Mutating an antibody Fv against a Cytophagales MarR-family regulator

A tryptophan stood out among the small and charged side chains of a helical site on the target, a MarR-family DNA-binding transcriptional regulator from Cytophagales. All structures and binding effects described here were computed, not measured.

Target sequence: MNALDKQLIETEHVKTGNWVKLISILKHQFNEWATAALAKEGFDDFKMVYMPVLMNISPEGSNNTELASHARVTKQAMSKVAQELQKLGYIKAKADPRDKRSTTITLTDRGKRLVIKVRLSICSLTEEYRGMFKAADFDKATEILKKIIEYNDQELLHRK

Starting antibody Fv: VH: EVQLLESGGGLVQPGGSLRLSCAASGFTFSKYFMAWVRQAPGKGLEWVSLLTADGGNTYYADSVKGRFTISRDNSKNTLFLQMNRLRVEDTAVYFCVRVERYQGLASDLWGRGTLVTVSS VL: DIQMTQSPSTLSASVGDRVTMTCRASQTILAVLAWYQQKPGKAPKLLIYQALFLESGIPSRFSGSGSGTEFTLTISSLQPDDVATYYCQQVRLRSTFGLGTKVEIK

The predicted pose of the binder on its target:
Amino acid sequence: MNALDKQLIETEHVKTGNWVKLISILKHQFNEWATAALAKEGFDDFKMVYMPVLMNISPEGSNNTELASHARVTKQAMSKVAQELQKLGYIKAKADPRDKRSTTITLTDRGKRLVIKVRLSICSLTEEYRGMFKAADFDKATEILKKIIEYNDQELLHRK
Amino acid sequence: EVQLLESGGGLVQPGGSLRLSCAASGFTFSKYFMAWVRQAPGKGLEWVSLLTADGGNTYYADSVKGRFTISRDNSKNTLFLQMNRLRVEDTAVYFCVRVERYQGLASDLWGRGTLVTVSS
Amino acid sequence: DIQMTQSPSTLSASVGDRVTMTCRASQTILAVLAWYQQKPGKAPKLLIYQALFLESGIPSRFSGSGSGTEFTLTISSLQPDDVATYYCQQVRLRSTFGLGTKVEIK
């Protein structure tokens, strides 16, 4: 057993309360649940990788650059996801009337139905989780998560 | 055939006890939340209790809390309602219902109901 | 507990009429609402889930709308088969039904 093996053993305590692992597990569980909920409504061609893009489109439309930023995806990934979403009939992309070098992305009726289903299903799931705990405890956990996200966003912006 | 079938209703005196059963068939029972809903003669629907798929969490209306116990046996595809210290106002048809989490906890399958009469 | 107030308690209309009934929650209940139809002597049947979505096998003349505290069920053209009592339900782990709206043909 070498020095690295000993360090692996000594650092195993990090597994207890590891937030990175807990968040990853919850995200996977949510993605499985959301996939099943969407399939029940006829959205079996939708992939979870599309979700951040679709859910961040404004009702009046979004330009492609701002959408990539809000969805927290690269410009390259945004372009690929947008092409797939348009092929599947969830969005339309067209030149911005005020700037023809810019693309405006809007939801189709099929895209609107999917976004509404996801939003309503998130509400239902949140109420389910809230019912498992004291409401104050659940709300505090939500607040802590929001503050951690805000802290990380400020740190990332500072380093740019 | 997808169905729910209640049994165990009948006439009982105030203060007595009754155990309702609901046999499920035609679907994977252990994947679903289950509930009981009751309807007094000539009255509206009243939610009574809900039980999670693994049986680990239970919820009750205030009117029955402490007196009724919901449970399930997933190996026998059966839901139960133990009703103790029954009152005249518990007189109702009791429906077994399947609860669909992917439809926002809507009750998408109903049994035909079983009548419980609490009378001296 | 969240209280659900349905109105009207009884509704009479002619065949072909557009019929609307409402369900009001005592507090905001976002997407956790369902509508049921019950005919005399029968078990209820799910019509609408998550306030907006039509259950499989339910005629397209039924539709749900609303959000927050006020929700509506609409029958676009009333048919004789629609004579029933209609219940709304706020659907959480602890749940509440409205008192019902009885629909009759004139």
């Amino acid at each position: 057993m070498n020095a690295l093996d000993k360090q692996l053993i000594e650092t195993e305590h990090v597994k207890t309360g590891n937030w990175v692992k807990l968040i990853s597990i919850l995200k996977h569980q949510f993605n499985e649940w959301a996939t099943a909920a969407l399939a029940k409504e006829g959205f079996d061609d939708f992939k979870m990788v599309y979700m951040p893009v679709l859910m961040n489109i404004s009702p009046e439309g979004s330009n492609n650059t701002e959408l990539a930023s809000h969805a927290r995806v690269t410009k390259q990934a945004m372009s690929k996801v947008a092409q797939e979403l348009q092929k599947l009939g969830y969005i339309k992309a067209k030149a911005d009337p005020r700037d023809k070098r810019s693309t405006t992305i809007t939801l189709t009726d099929r895209g609107k139905r999917l976004v509404i289903k996801v939003r309503l299903s998130i509400c239902s799931l949140t109420e389910e989780y809230r019912g498992m705990f004291k409401a104050a405890d659940f709300d505090k956990a939500t607040e802590i998560l929001k503050k951690i996200i805000e802290y990380n966003d400020q740190e990332l912006l500072h380093r740019k | 055939e997808v169905q729910l079938l209640e049994s165990g209703g009948g006439l009982v005196q105030p203060g007595g006890s009754l155990r309702l059963s609901c046999a499920a068939s035609g679907f994977t029972f252990s994947k679903y939340f289950m509930a009981w809903v009751r309807q007094a003669p000539g009255k509206g629907l009243e939610w009574v209790s809900l039980l999670t798929a693994d049986g680990g969490n239970t919820y009750y209306a205030d009117s029955v809390k402490g007196r009724f116990t919901i449970s399930r046996d997933n190996s026998k595809n059966t839901l139960f309602l133990q009703m103790n210290r029954l009152r005249v106002e518990d007189t109702a048809v009791y429906f077994c219902v399947r609860v669909e989490r992917y439809q926002g906890l809507a009750s998408d399958l109903w049994g035909r109901g079983t009548l419980v009469t609490v009378s001296s | 507990d969240i209280q659900m107030t349905q109105s009207p308690s009884t509704l009479s209309a002619s065949v072909g009429d557009r019929v609307t009934m409402t369900c009001r929650a005592s507090q905001t209940i976002l997407a956790v609402l369902a509508w049921y139809q019950q005919k005399p002597g029968k078990a209820p049947k799910l019509l609408i889930y998550q306030a907006l979505f039509l259950e499989s096998g339910i005629p397209s003349r039924f539709s749900g709308s609303g959000s927050g505290t006020e929700f509506t069920l609409t029958i676009s053209s009333l048919q004789p088969d629609d004579v029933a009592t209609y219940y709304c339900q706020q659907v959480r782990l602890r749940s509440t039904f409205g008192l019902g709206t009885k629909v009759e043909i004139k």

Binder residues carry H: (heavy chain) or L: (light chain) and are numbered sequentially along each chain; unprefixed residues are the target's. Initially, CDR-H3 lay against Trp33, Ala36, Ala37, Lys40 and Glu128, while the light chain reached Glu41 and the helix spanning Lys117 to Gly131. Each step mutated the working design, the best obtained up to that point.

With H:Glu100→Asp/H:Tyr102→Phe, the complex was predicted to be about as stable as before. In CDR-H3, aspartate replaced packing on Lys40 with a salt bridge. Phenylalanine kept tyrosine's contacts with Trp33, Ala36 and Ala37 and its backbone hydrogen bond to Lys117, suggesting that the hydroxyl was dispensable. Neither mutation was kept.

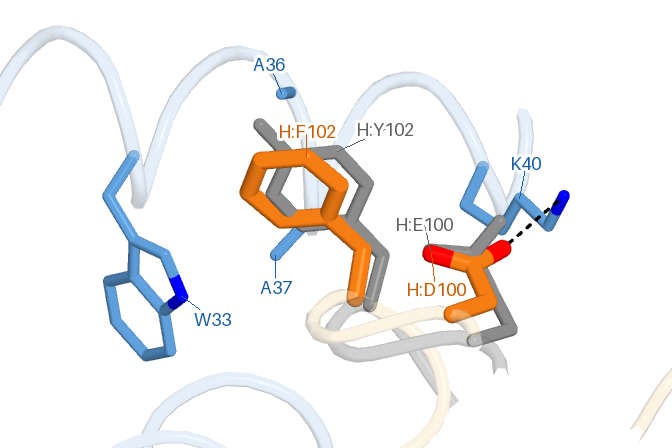
H:Glu100→Asp/H:Tyr102→Phe beside Trp33, Ala36, Ala37 and Lys40, with old side chains gray, new ones orange and target residues blue. Throughout, dashed lines are the polar contacts of just the one model drawn; the description keeps to bonds found in a majority of the models.

Next, H:Tyr102→Lys/L:Ala31→Pro held predicted binding steady and was set aside. Lysine preserved the tyrosine's contacts, plausibly through its methylene groups, so a ring seemed unnecessary. In CDR-L1, proline packed on Leu120 as alanine had, although L:Leu52 lost that contact.

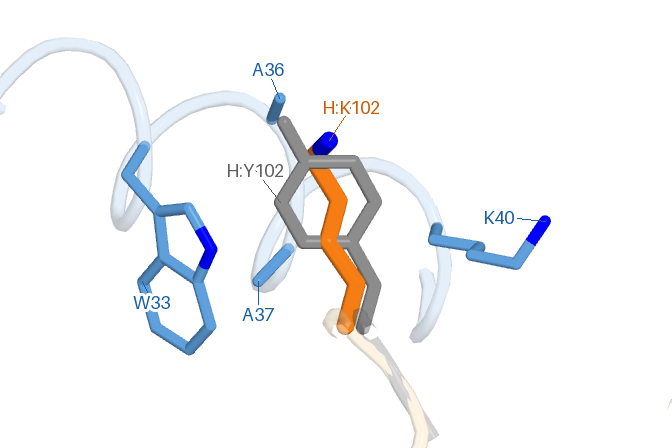
H:Tyr102→Lys with Trp33, Ala36, Ala37 and Lys40.

The binder with L:Val32→Asn/L:Leu93→Tyr fell far short of the working design in predicted binding. Valine in CDR-L1 had packed on Ser124, and leucine in CDR-L3 on Glu128 and Gly131. The variant could not be placed reliably, so added polarity at the first position and bulk at the second remained only possible causes.

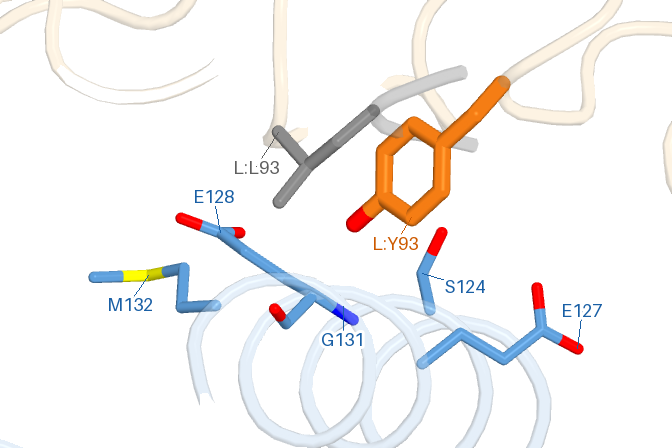
L:Leu93→Tyr near Glu128, Gly131 and Met132.

H:Tyr102→Leu/L:Leu30→Asn was expected to make the binder hold the target more tightly, and became the working design. Leucine retained the tyrosine's contacts and added Lys40, perhaps because a branched aliphatic group suited the alanines and lysine stem. In CDR-L1, asparagine gave up packing on Cys123 and only grazed it and Glu127. Neither mutation's share was isolated.

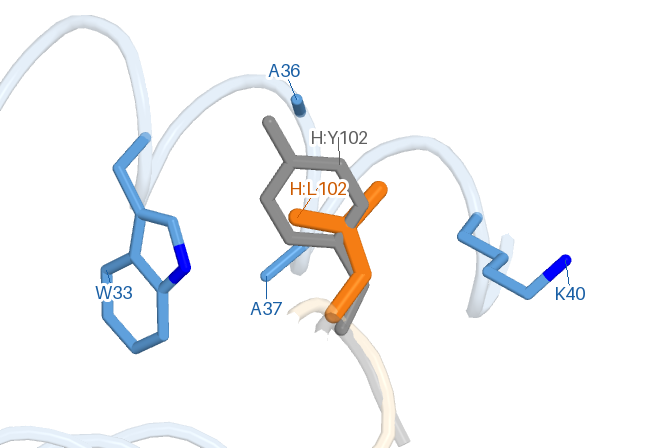
H:Tyr102→Leu against Trp33, Ala36, Ala37 and Lys40.

Once the binder acquired H:Gly104→Ala/L:Leu93→Thr, the modelled complex was less stable. Alanine in CDR-H3, like glycine, scarcely reached Ser124. The leucine had by now covered Glu128, Gly131 and Met132, whereas the shorter threonine only brushed the first two. Lost nonpolar packing was a plausible cost, though the added methyl at H:104 might also have contributed.

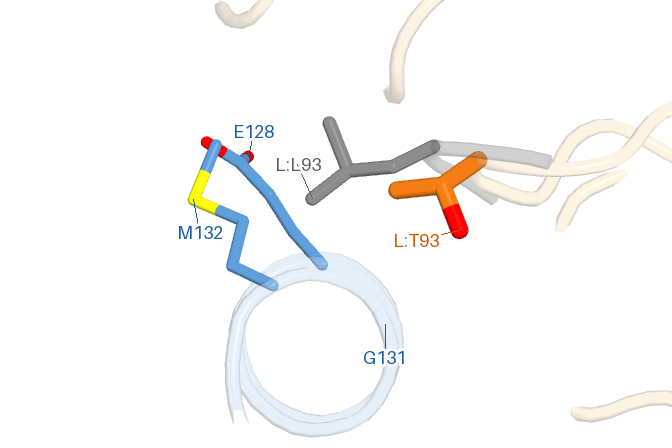
L:Leu93→Thr with Glu128, Gly131 and Met132.

H:Leu102→Pro/L:Tyr49→Leu lowered predicted binding. Proline, which has no backbone NH, lost the Lys117 hydrogen bond along with packing on Lys40. Replacing the framework tyrosine removed its hydrogen bond and packing with Glu41. New contacts elsewhere, including a salt bridge from H:Glu100 to Lys40, apparently did not compensate.

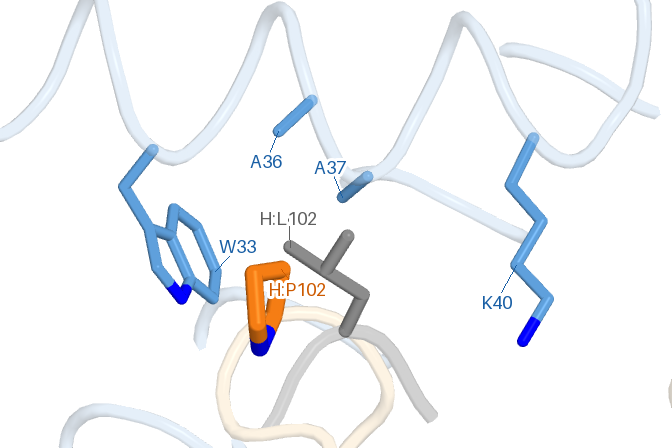
H:Leu102→Pro beside Trp33, Ala36, Ala37 and Lys40.

The H:Phe33→Ser/L:Tyr49→Val variant matched the working design in computed binding and was not adopted. Serine in CDR-H1 gave up only a marginal contact with Glu128. Valine lost Glu41 and merely skimmed Lys117, while L:Phe53 took up packing on Glu41. H:Leu102 also lost its Lys117 hydrogen bond, so neither hydrogen bond appeared indispensable.

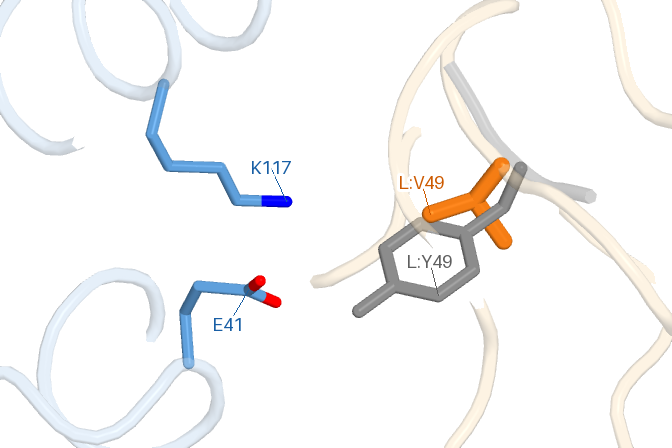
L:Tyr49→Val near Glu41 and Lys117.

By prediction, H:Leu102→Glu/L:Asn30→Gln left the binder holding the target less tightly. Glutamate kept the alanine contacts and backbone hydrogen bond but lost Trp33 and Lys40, while glutamine gained packing on Cys123. A carboxylate may have been poorly suited to this largely nonpolar patch, even with a lysine nearby.

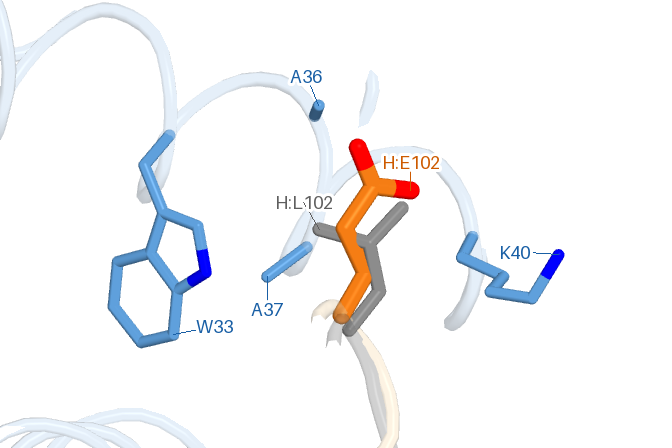
H:Leu102→Glu with Trp33, Ala36, Ala37 and Lys40.

With H:Glu100→Leu/H:Gly104→Thr, the complex was expected to be far less stable. The original residues had only light contact with Lys40 and Ser124, respectively, and the variant had no dependable bound model. Removing an acid near a lysine, or forcing a branched side chain into a glycine position, could have been responsible.

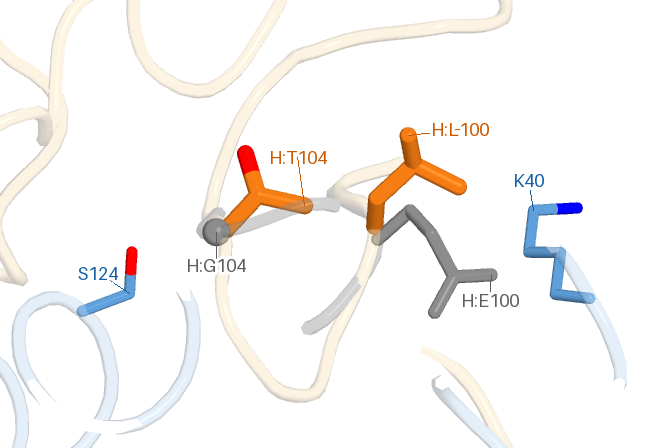
H:Glu100→Leu/H:Gly104→Thr laid onto the earlier design's pose, with Lys40 and Ser124.

H:Arg101→Lys/H:Gln103→Asn left computed binding about level and was not retained. Lysine maintained the CDR-H3 salt bridge to Glu128 and also packed on Trp33, which H:Leu102 released. The shorter asparagine weakened contact with Lys40. Either positive side chain seemed able to serve Glu128.

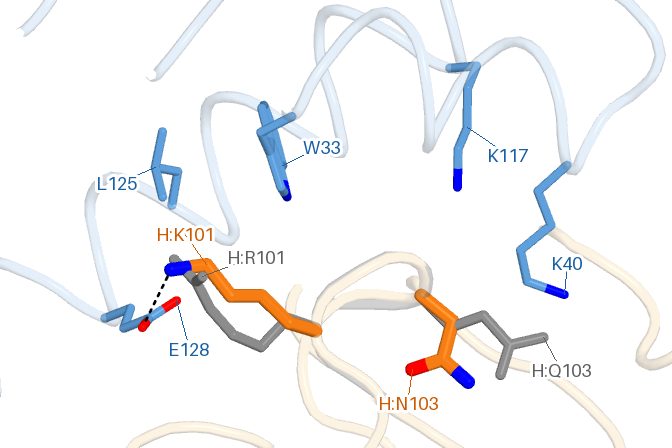
H:Arg101→Lys/H:Gln103→Asn among Trp33, Lys40, Lys117, Leu125 and Glu128.

The binder carrying H:Tyr59→His/H:Gly104→Phe was predicted to bind far worse than the working design. The CDR-H2 tyrosine had lain at the fringe of Gly131 and Met132, and the glycine near Ser124. No trustworthy placement emerged. All three replacements of H:Gly104 had accompanied losses, suggesting limited room or a need for glycine's flexibility, although none was tested alone.

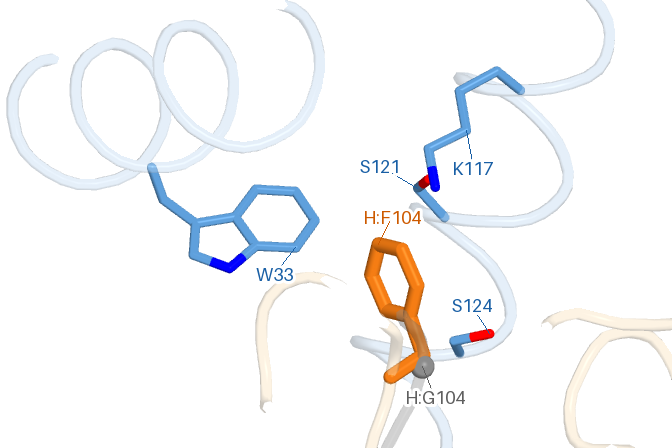
H:Gly104→Phe with Trp33, Lys117, Ser121 and Ser124.

H:Arg101→Tyr/L:Ala31→Ile was expected to loosen binding greatly. Tyrosine could not reproduce arginine's salt bridge to Glu128, and isoleucine added bulk where alanine had just reached Cys123 and Ser124. The variant's position on the target was too uncertain to tell whether lost charge or crowding mattered more.

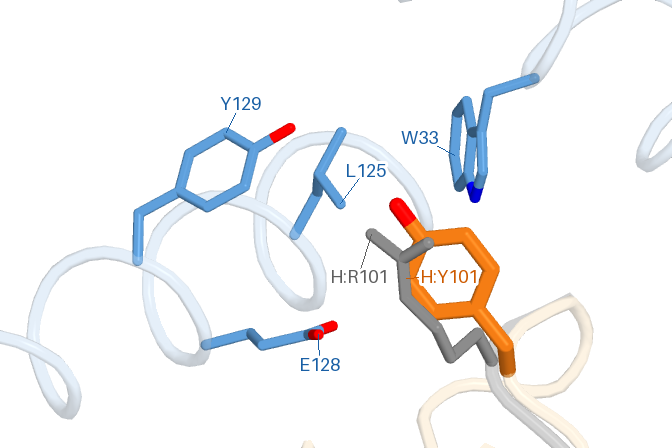
H:Arg101→Tyr near Trp33, Leu125, Glu128 and Tyr129.

After L:Phe53→Leu/L:Val91→Ser, the modelled complex was more stable, and both mutations were carried forward. Leucine in CDR-L2 kept Leu120 but lost Lys117, and L:Gln50 lost a hydrogen bond to Ser121. Neither valine nor serine at L:91, in CDR-L3, touched the target consistently. The contacts did not explain the gain.

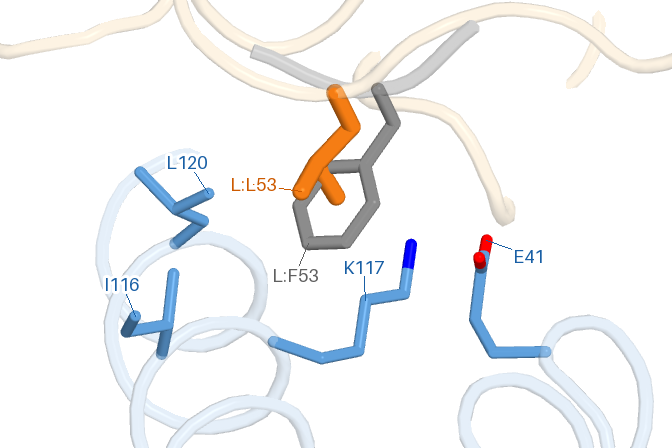
L:Phe53→Leu with Glu41, Ile116, Lys117 and Leu120.

H:Tyr59→Trp/L:Gln50→Phe sharply lowered predicted binding. Tryptophan stayed as peripheral to Gly131 and Met132 as tyrosine had been. The CDR-L2 glutamine had hydrogen-bonded to Lys117, Ser124 and the Leu120 backbone, whereas phenylalanine only packed on Leu120, Ser121 and Ser124. Covering polar groups without bonding to them was the likeliest cost; H:Leu105 also lost contact with Glu128.

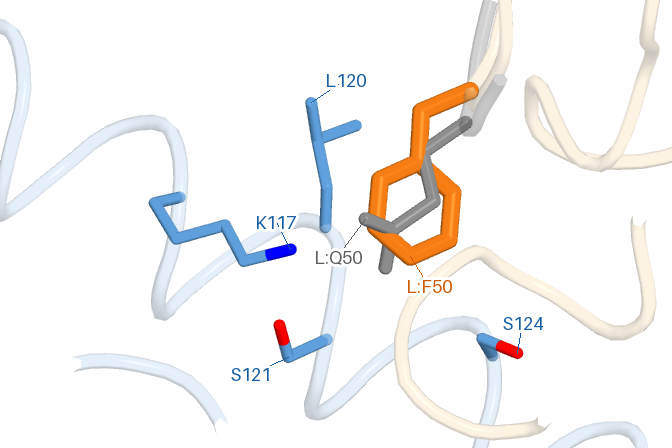
L:Gln50→Phe against Lys117, Leu120, Ser121 and Ser124.

The H:Leu102→Gly/L:Leu53→Phe variant underperformed the working design in modelled binding. Glycine kept the backbone hydrogen bond to Lys117 but shed all packing on Trp33, Ala36, Ala37 and Lys40. The restored phenylalanine added Ile116 and Lys117 to its Leu120 contact. The uncovered patch plausibly explained the decline, though this reversal of an adopted mutation might have contributed.

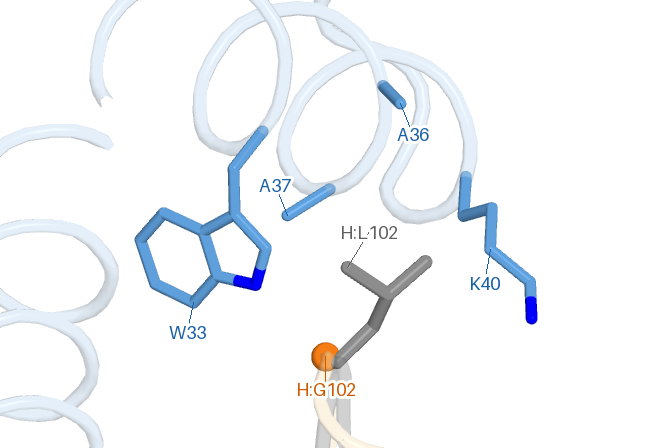
H:Leu102→Gly beside Trp33, Ala36, Ala37 and Lys40.

H:Tyr59→Ile/L:Arg92→Asn was predicted to tighten binding and was adopted. Isoleucine made no lasting target contact, while nearby H:Asn57 gained packing on Met132. The CDR-L3 arginine had formed a salt bridge with Glu127 but also sat close to Arg130. Asparagine still packed on Glu127 and hydrogen-bonded to its backbone, possibly relieving repulsion between the arginines. L:Asn30 and L:Ala31 also gained packing, on Glu127 and Leu120 respectively.

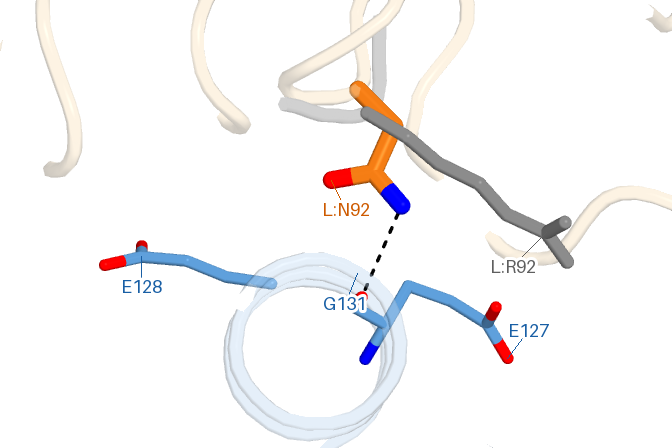
L:Arg92→Asn with Glu127, Glu128 and Gly131.

The best design overall combined H:Tyr59→Ile/H:Tyr102→Leu/L:Leu30→Asn/L:Phe53→Leu/L:Val91→Ser/L:Arg92→Asn. It was predicted to bind far better than the starting Fv, with a confidently modelled interface.

Final antibody Fv: VH: EVQLLESGGGLVQPGGSLRLSCAASGFTFSKYFMAWVRQAPGKGLEWVSLLTADGGNTIYADSVKGRFTISRDNSKNTLFLQMNRLRVEDTAVYFCVRVERLQGLASDLWGRGTLVTVSS VL: DIQMTQSPSTLSASVGDRVTMTCRASQTINAVLAWYQQKPGKAPKLLIYQALLLESGIPSRFSGSGSGTEFTLTISSLQPDDVATYYCQQSNLRSTFGLGTKVEIK

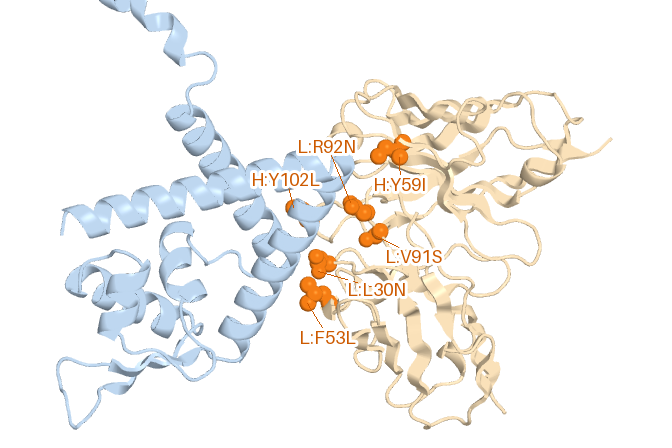
The whole final complex, with the target pale blue, the binder pale orange and side chains differing from the start as orange spheres.

Although mutations were always paired, the predictions favored a consistent arrangement. At H:102 they preferred leucine over Ala36, Ala37 and Lys40; aromatic residues and lysine were tolerated, and the final leucine no longer packed on Trp33. They favored a positive residue at H:101 for Glu128, glutamine at L:50 for hydrogen bonds to Lys117, Ser124 and the Leu120 backbone, and neutral amides at L:30 and L:92 around Glu127. Compact nonpolar residues at L:31, L:32, L:52 and L:53 covered Leu120 to Ser124, and leucine at L:93 covered Glu128, Gly131 and Met132.

The predictions argued against replacing H:Gly104, placing glycine, proline or glutamate at H:102, putting a ring at L:50, or swapping L:Leu93 for threonine or tyrosine. They also suggested caution with positive charge near Arg130, even where it offered a salt bridge.